# Mutating a nanobody against a DUF2249 domain-containing protein

The target was a DUF2249 domain-containing protein from a Dehalococcoidia bacterium.

Target sequence: MTDAREVDLRGIDLSQLVAHAQLVIDAATAGEHLLVLADHQVVLTYLVPTAATNGLRCRFGPPDGGVWRVELSPRQKPASAEPDAGKE

Starting nanobody, numbered sequentially along the chain: QVKLEESGGGSVQTGGSLRLTCAASGRTSTIHIMGWFRQAPGKEREFVSGIDRYLIPTGYADSVKGRFTISRDNAKNTVDLQMNSLKPEDTAIYYCAADLSREVSLEPEDWDYWGQGTQVTVSS

Modelled complex:
């Protein structure tokens, strides 16, 4: 369950960015944990805000070798009840 | 410790512009995302815009897209919000916020540091 499925969006036709991003967003919303690879900043500029608006956890760091790695997953509730404590 | 200080608030007429600046001090190297929230009277604090250390915008609220632009200067440790075409609905206290994690969130409770807020008032 904690293993992320890799989704490679490097080299995609940017005219199809929205379609690719929607498939990724749908999978994460359905409960999948995804690691998205991208080699163009515009992919992040679309994907990151879109994931956040859809209530997903979205985490990314600096590019490494020109590749951005974006982690997407459902926003989890802590396993214990009353989940508002312990952020960060 | 991180300290955030907002400036640039004030009163303008509908259609006017304001530029807000947030200056971060202290352990600023630990900040990954900086952003702005706002709170109108009687409403909950809502996300306005954010930007990460690598200058990727993390989002804009739908109500401000096309009118507000966020920018960040890592050398000065500042984030600016350029607000154009202001409407009465933009009247609120605007808060600068900092998130030390790389996790993008629109929820106020996920942000670690906050400024004291600056009032923006947009008249008829």
């Amino acid at each position: 369950m904690t293993d992320a499925r890799e989704v490679d969006l490097r080299g995609i036709d940017l005219s199809q960015l929205v379609a690719h991003a929607q498939l990724v967003i749908d999978a994460a919303t359905a409960g999948e944990h995804l690691l998205v690879l991208a080699d163009h900043q515009v992919v992040l500029t679309y994907l990151v805000p879109t994931a956040a608006t859809n209530g997903l956890r979205c985490r990314f760091g600096p590019p490494d070798g020109g590749v951005w790695r974006v982690e997407l997953s459902p926003r989890q509730k802590p396993a214990s009840a009353e989940p508002d404590a312990g952020k960060e | 410790q991180v300290k955030l200080e907002e400036s640039g608030g004030g009163s303008v007429q509908t259609g006017g512009s304001l530029r807000l600046t947030c200056a971060a001090s202290g352990r600023t190297s630990t900040i990954h995302i900086m952003g702005w929230f706002r709170q109108a009277p009687g409403k909950e604090r809502e996300f306005v815009s954010g930007i990460d250390r690598y200058l990727i915008p993390t989002g804009y609220a739908d109500s401000v897209k096309g009118r507000f632009t966020i920018s960040r200067d890592n050398a000065k440790n500042t984030v600016d919000l350029q607000m154009n075409s202001l409407k009465p609905e933009d009247t609120a206290i605007y808060y600068c916020a900092a998130d030390l994690s790389r996790e993008v969130s629109l929820e106020p409770e996920d942000w670690d540091y906050w400024g004291q807020g600056t009032q923006v008032t947009v008249s008829s």

All structures and changes in binding described here were predicted by computer, not measured.

## The CDR3 and CDR2 loops

Trial 1 made Glu103Trp in the binder's CDR3. The starting nanobody could not be placed reliably on the target, so Glu103 had no known partner. The mutant ranked lower, and its placement was also uncertain. Losing the negative charge or adding a bulky ring may have been responsible.

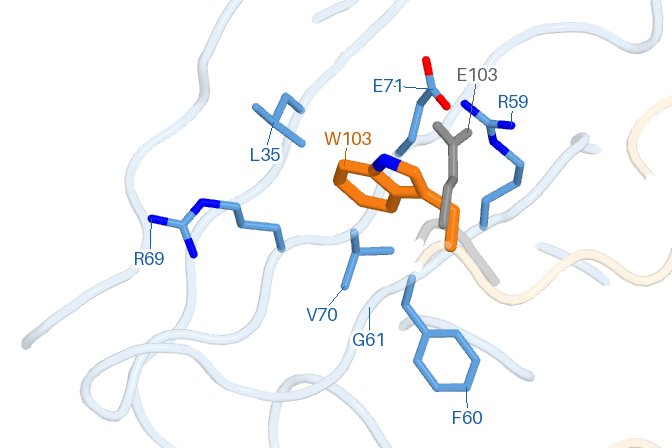
Glu103Trp near target Arg59, Phe60 and Gly61, with the old binder laid onto the new pose; the old side chain is gray, the new one orange and target residues blue. Only one of the repeated predictions is pictured each time, with dashes for its possible hydrogen bonds; the discussion ignores those that don't recur across predictions.

Trial 2 combined Val104Leu and Leu106Ala, at two CDR3 positions without defined contacts. The result was a poorer predicted binder. One hydrophobic side chain had grown while another shrank, and their effects could not be separated.

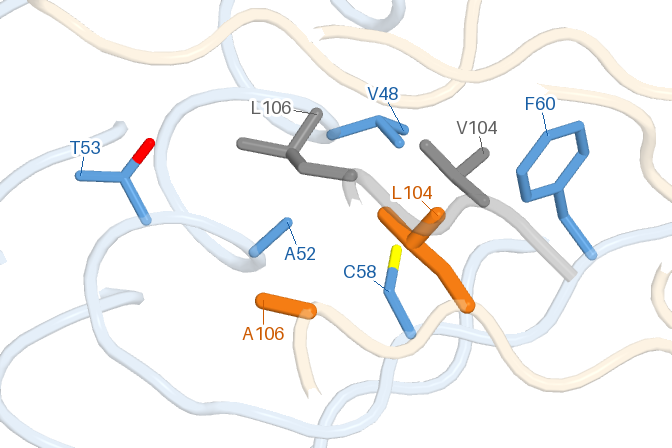
Val104Leu and Leu106Ala with target Val48, Ala52, Cys58 and Phe60.

In trial 3, Leu55Ile altered a CDR2 leucine whose partners were unknown. The ranking hardly moved, and the parent sequence was kept. Ile55 only grazed target Gln41, perhaps too lightly for a change in branching to matter.

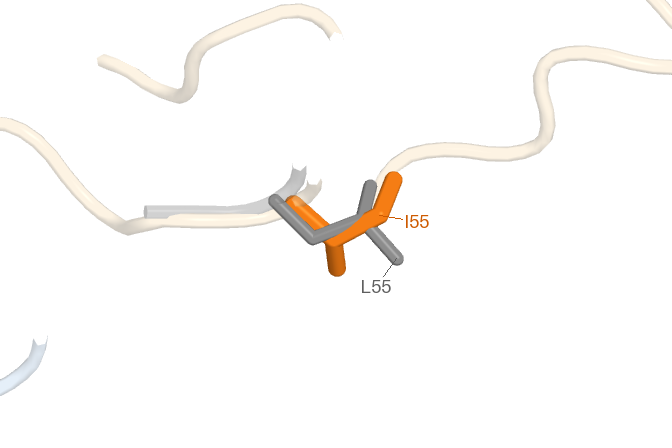
Leu55Ile, with the old binder laid onto the new pose and no target residue close enough to draw.

Trial 4 paired Asp99Leu with Ser105Lys in CDR3, where neither original residue had an assignable contact. This design ranked lower and still lacked a dependable pose. Together the mutations made the loop more positive, but neither could be blamed individually.

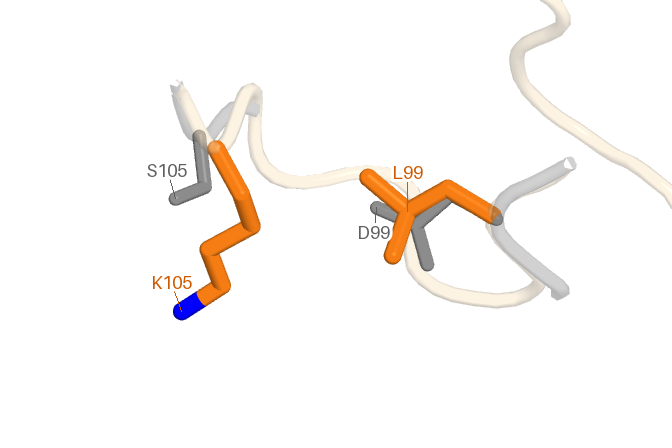
Asp99Leu and Ser105Lys, with the old binder overlaid on the new pose and no target residue in drawing range.

Trial 5 returned to the binder's unplaced Glu103 with Glu103Asp. Predicted binding was essentially unchanged. No contacts emerged, but the contrast with tryptophan suggested that an acid of either length was acceptable here.

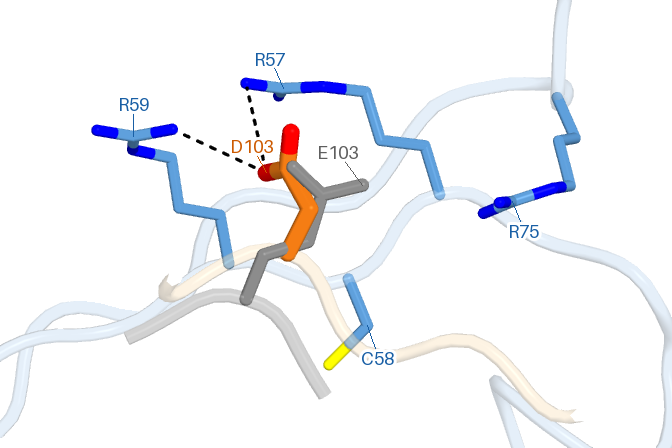
Glu103Asp with target Arg57, Cys58, Arg59 and Arg75.

Trial 6 joined Thr58Ile in CDR2 to Asp110Trp in CDR3, replacing two polar residues of unknown role. The pair ranked about level with the parent sequence and was not retained. The added hydrophobic surface did not settle the pose; both mutations may have been neutral, or they may have cancelled.

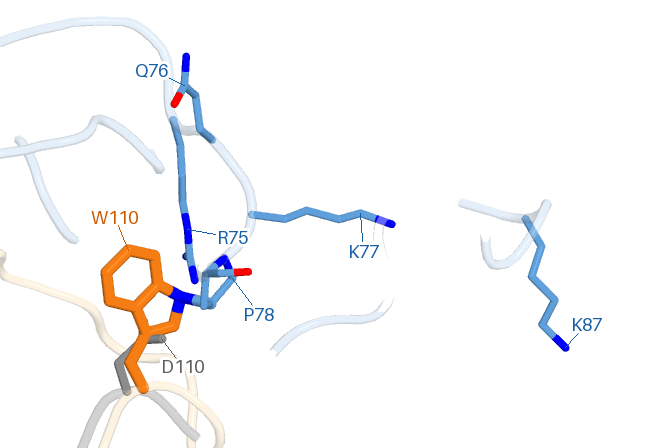
Asp110Trp with target Arg75, Gln76, Lys77 and Pro78.

In trial 7, Asp112Glu lengthened an acid near the end of CDR3 that had no identified partner. It made no appreciable difference to the ranking. The mutation preserved the charge and probably disturbed little.

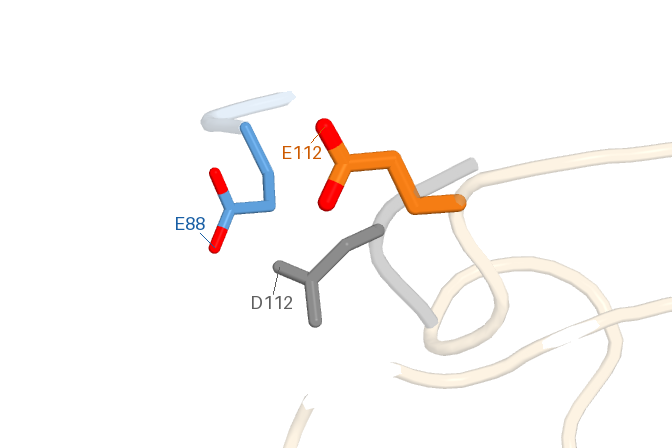
Asp112Glu with target Glu88.

Trial 8 introduced Thr58Tyr and Glu103Arg, at binder positions whose contacts remained undefined. The double mutant was a poorer predicted binder, with no trustworthy placement. A preference for an acid at 103 would fit this result, although the tyrosine could also have contributed.

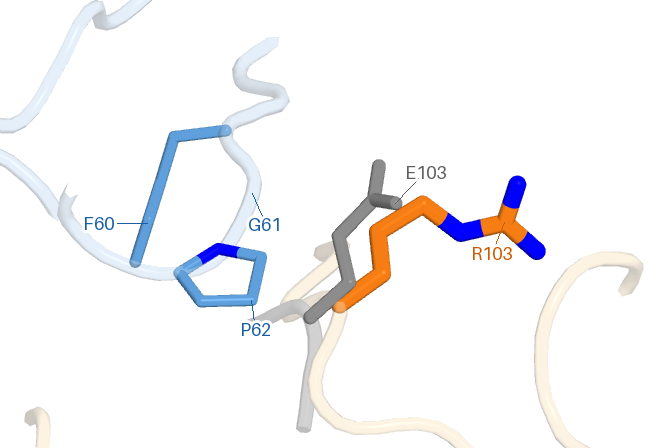
Glu103Arg near target Phe60, Gly61 and Pro62, with the old binder laid onto the new pose.

## The middle of CDR3

Trial 9 tested Val104Tyr alone, with the valine's surroundings still unresolved. It ranked lower. No reliable contacts explained why, but alongside trial 2 it hinted that binder position 104 had little room for a larger side chain.

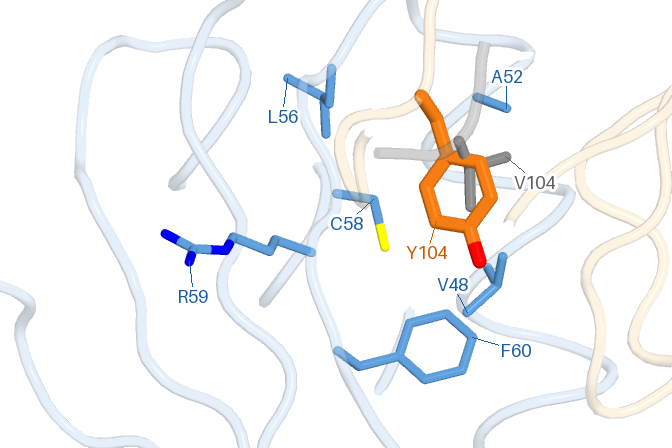
Val104Tyr among target Val48, Ala52, Cys58 and Phe60.

Trial 10, Ser101Tyr, replaced a small CDR3 residue with no established partner. A poorer predicted binder resulted. The pose stayed uncertain, so crowding of the loop by the ring was only a possibility.

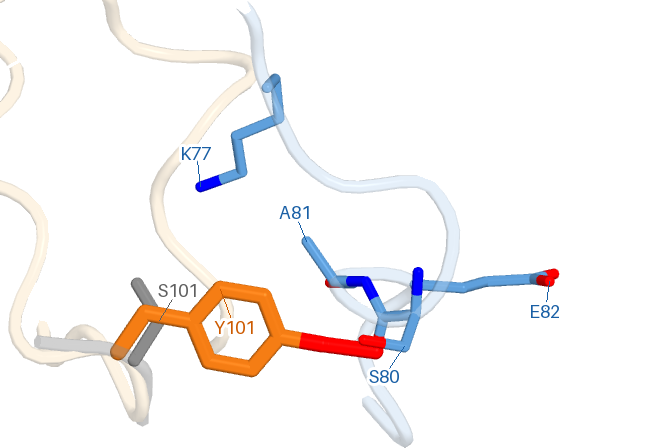
Ser101Tyr near target Lys77, Ser80, Ala81 and Glu82, with the old binder overlaid on the new pose.

In trial 11, Asp99Gly removed a binder side chain whose contacts were unknown. The mutant ranked below the parent sequence. Glycine may have made CDR3 too flexible, though there was no dependable complex to support that idea.

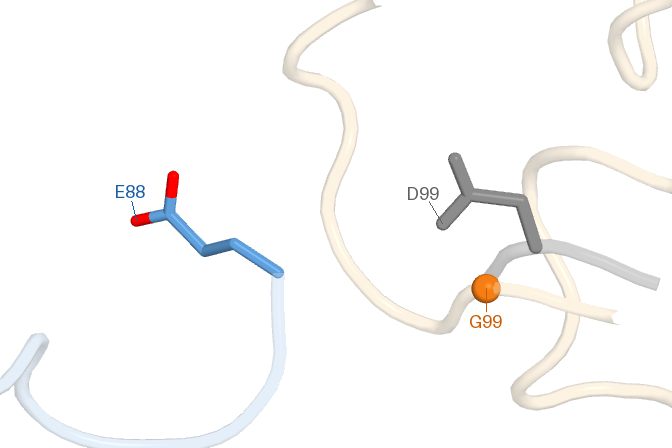
Asp99Gly with target Glu88.

Trial 12 made Arg102Thr, shortening a CDR3 residue not yet tied to any part of the target. The ranking held steady and the placement remained doubtful. The positive charge appeared dispensable in this background.

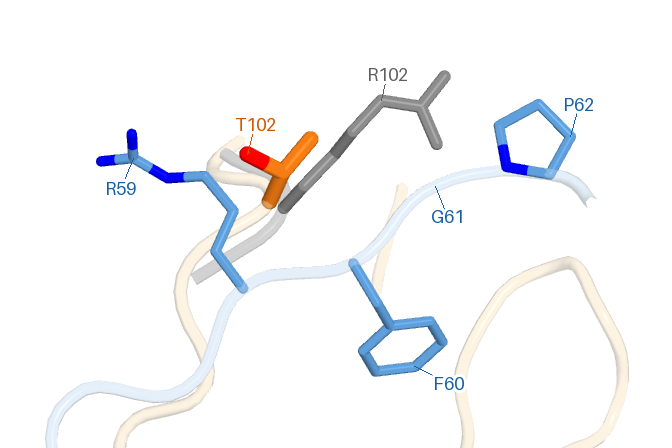
Arg102Thr beside target Arg59, Phe60, Gly61 and Pro62.

Trial 13 changed the same arginine with Arg102Asn. This was neither a better nor a poorer predicted binder. Asn102 rested against target Arg59, evidently without a net benefit, and the parent sequence kept its arginine.

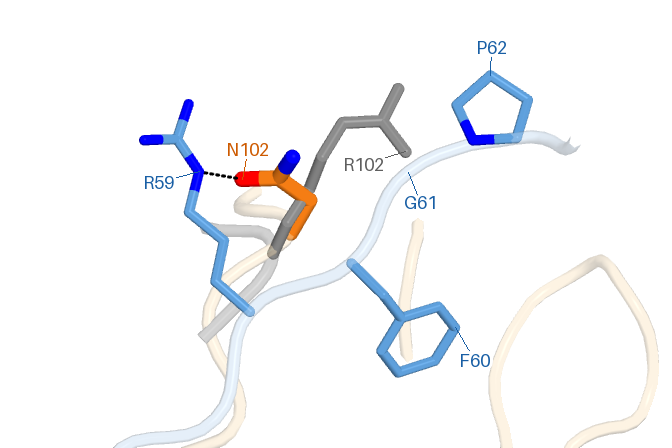
Arg102Asn beside the target stretch from Arg59 to Pro62.

## CDR2 and its neighbouring loops

Trial 14 combined Thr58Met and Gly59Trp, at adjacent CDR2 positions with no defined contacts. The design ranked about the same and was set aside. It gained no reliable pose, suggesting that hydrophobic bulk here was not enough to anchor the nanobody.

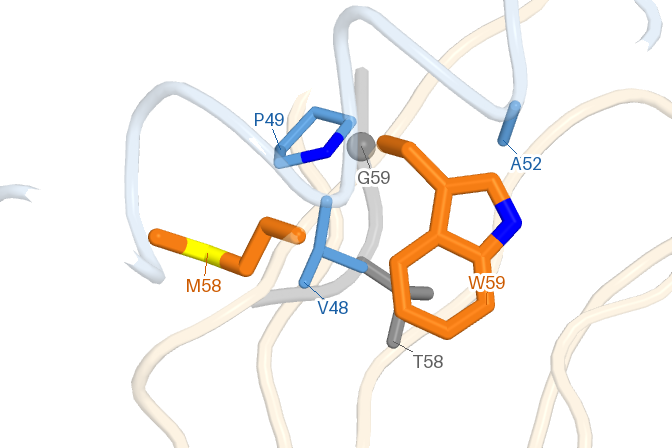
Thr58Met and Gly59Trp with target Val48, Pro49 and Ala52.

Trial 15 made Tyr54Thr in CDR2 and Val104Trp in CDR3, again without known contacts for the old residues. The pair ranked lower, and the complex stayed ill defined. This agreed with limited room at 104, but losing the ring at 54 was an equally possible cause.

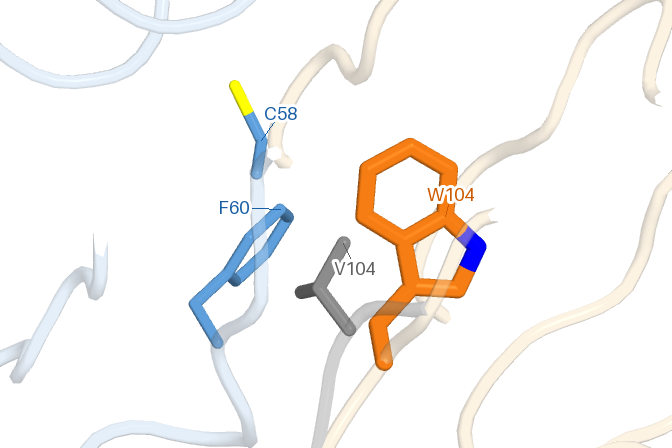
Val104Trp near target Cys58 and Phe60, with the old binder laid onto the new pose.

In trial 16, Thr58Val and Ser101Tyr replaced two small binder residues whose partners were undetermined. The outcome was a poorer predicted binder, still not firmly placed. Ser101Tyr had been unfavourable alone and could have accounted for the loss, leaving the valine's effect unknown.

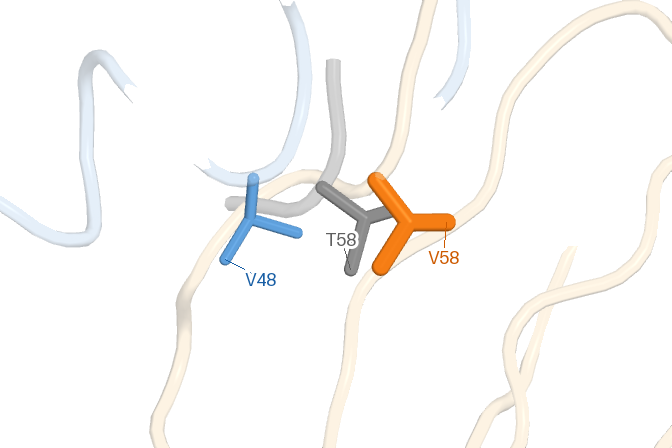
Thr58Val with target Val48.

Trial 17 applied His32Trp in CDR1 and Asp52Ser in CDR2 to what was still the starting sequence, where neither residue had assignable contacts. The modelled interface improved, and this design became the parent sequence. Trp32 lay against target Pro62, and Ser52 against target Phe60. Aromatic rings often stack well on proline, and a small neutral serine is easier to bury beside phenylalanine than a charged aspartate. Either could have helped, as neither was tested alone.

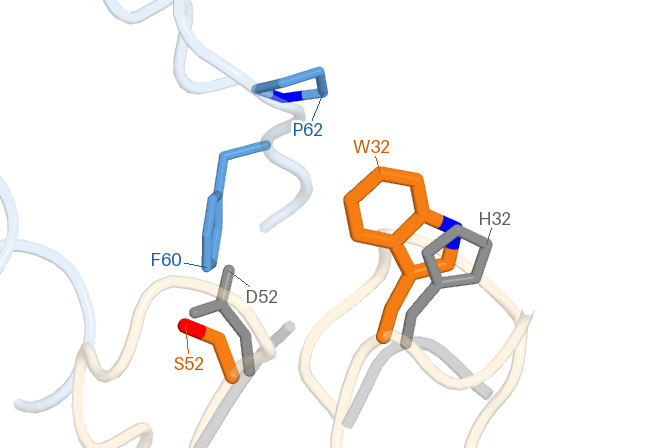
His32Trp and Asp52Ser with target Phe60 and Pro62.

Trial 18 made Thr58Ile in the new parent sequence, where the binder's threonine only brushed target Val48, Pro49 and Ala52. The mutant was a far better predicted binder and was carried forward. Ile58 packed against Val48 on the target helix, probably suiting this nonpolar patch because it was larger and lacked a hydroxyl. The same mutation had brought no gain in trial 6. It may have needed the pose that came with Trp32 and Ser52, or Asp110Trp may have masked its benefit.

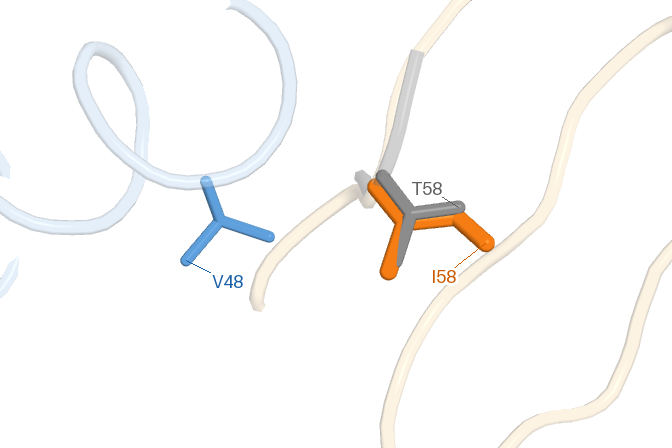
Thr58Ile with target Val48.

Trial 19 introduced Asp99Leu in CDR3, where the aspartate made no consistent contact with the target. The design ranked higher, and the mutation was kept. Leu99 had no lasting target partner either, so contacts did not explain the gain. Leucine may have supported the loop's shape in a way glycine could not. Its poorer showing in trial 4 had come with Ser105Lys and a different parent sequence.

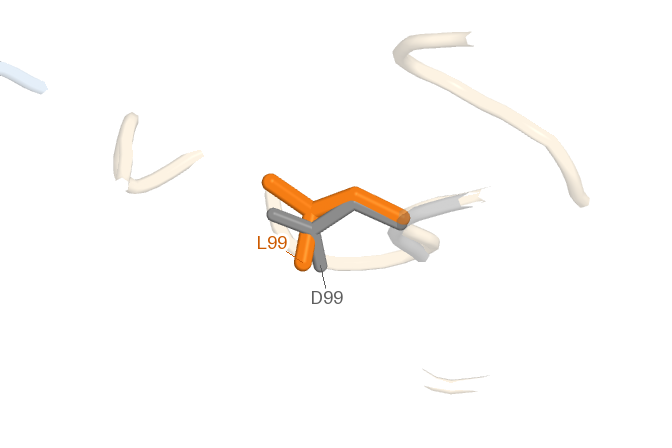
Asp99Leu, with no target residue close enough to draw.

## The interface around target Phe60

The best design carried His32Trp, Asp52Ser, Thr58Ile and Asp99Leu. It ranked far higher than the starting nanobody, and its interface was predicted with confidence.

Final sequence: QVKLEESGGGSVQTGGSLRLTCAASGRTSTIWIMGWFRQAPGKEREFVSGISRYLIPIGYADSVKGRFTISRDNAKNTVDLQMNSLKPEDTAIYYCAALLSREVSLEPEDWDYWGQGTQVTVSS

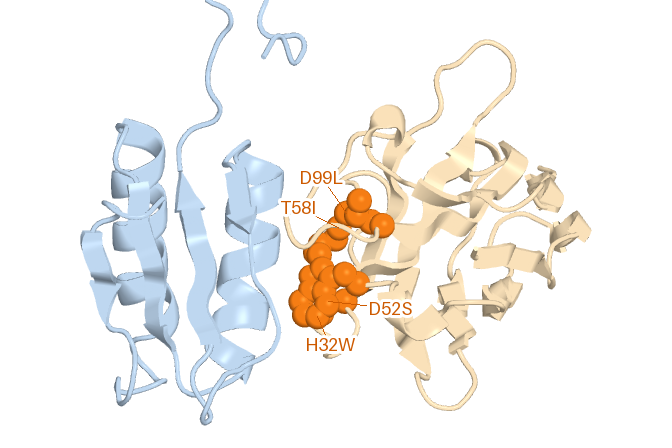
The whole final complex, with the target pale blue, the binder pale orange and the side chains that differ from the start as orange spheres.

The predictions favored a binder that covered a largely nonpolar surface running from target Phe60 and Pro62 to the helix bearing Val48. In CDR1, the large aromatic Trp32 lay across target Phe60, Gly61 and Pro62 and hydrogen-bonded to the Phe60 backbone. In CDR2, the small neutral Ser52 also met Phe60, while the aliphatic Ile58 on target Val48 gave the largest predicted gain from a single mutation.

Two unchanged CDR2 residues extended this packing. Ile56 touched target Gln41, Leu44, Val48, Phe60 and Trp68. Tyr54 rested on target Pro62, Pro63 and Trp68, and its backbone hydrogen-bonded to Gln41. These contacts suggested keeping an aliphatic and an aromatic side chain there, although neither position was tested alone.

CDR3 ran along the target strand, with backbone-to-backbone hydrogen bonds from binder Arg102 to target Phe60 and from binder Val104 to target Cys58. Such bonds depend little on the side chain, which may explain why 102 tolerated threonine and asparagine. Binder Glu103 formed a salt bridge with target Arg57, consistent with the preference for an acid. Val104 also fitted against target Cys58 and Phe60, and binder Leu106 against target Ala52.

Overall, the predictions favored a binder with tryptophan at 32 together with serine at 52, isoleucine at 58, an acid at 103, a compact valine at 104 and, in that setting, leucine at 99. They disfavored larger residues at 104, tryptophan and possibly arginine at 103, tyrosine at 101 and glycine at 99, although these cautions all came from designs whose placement on the target was uncertain.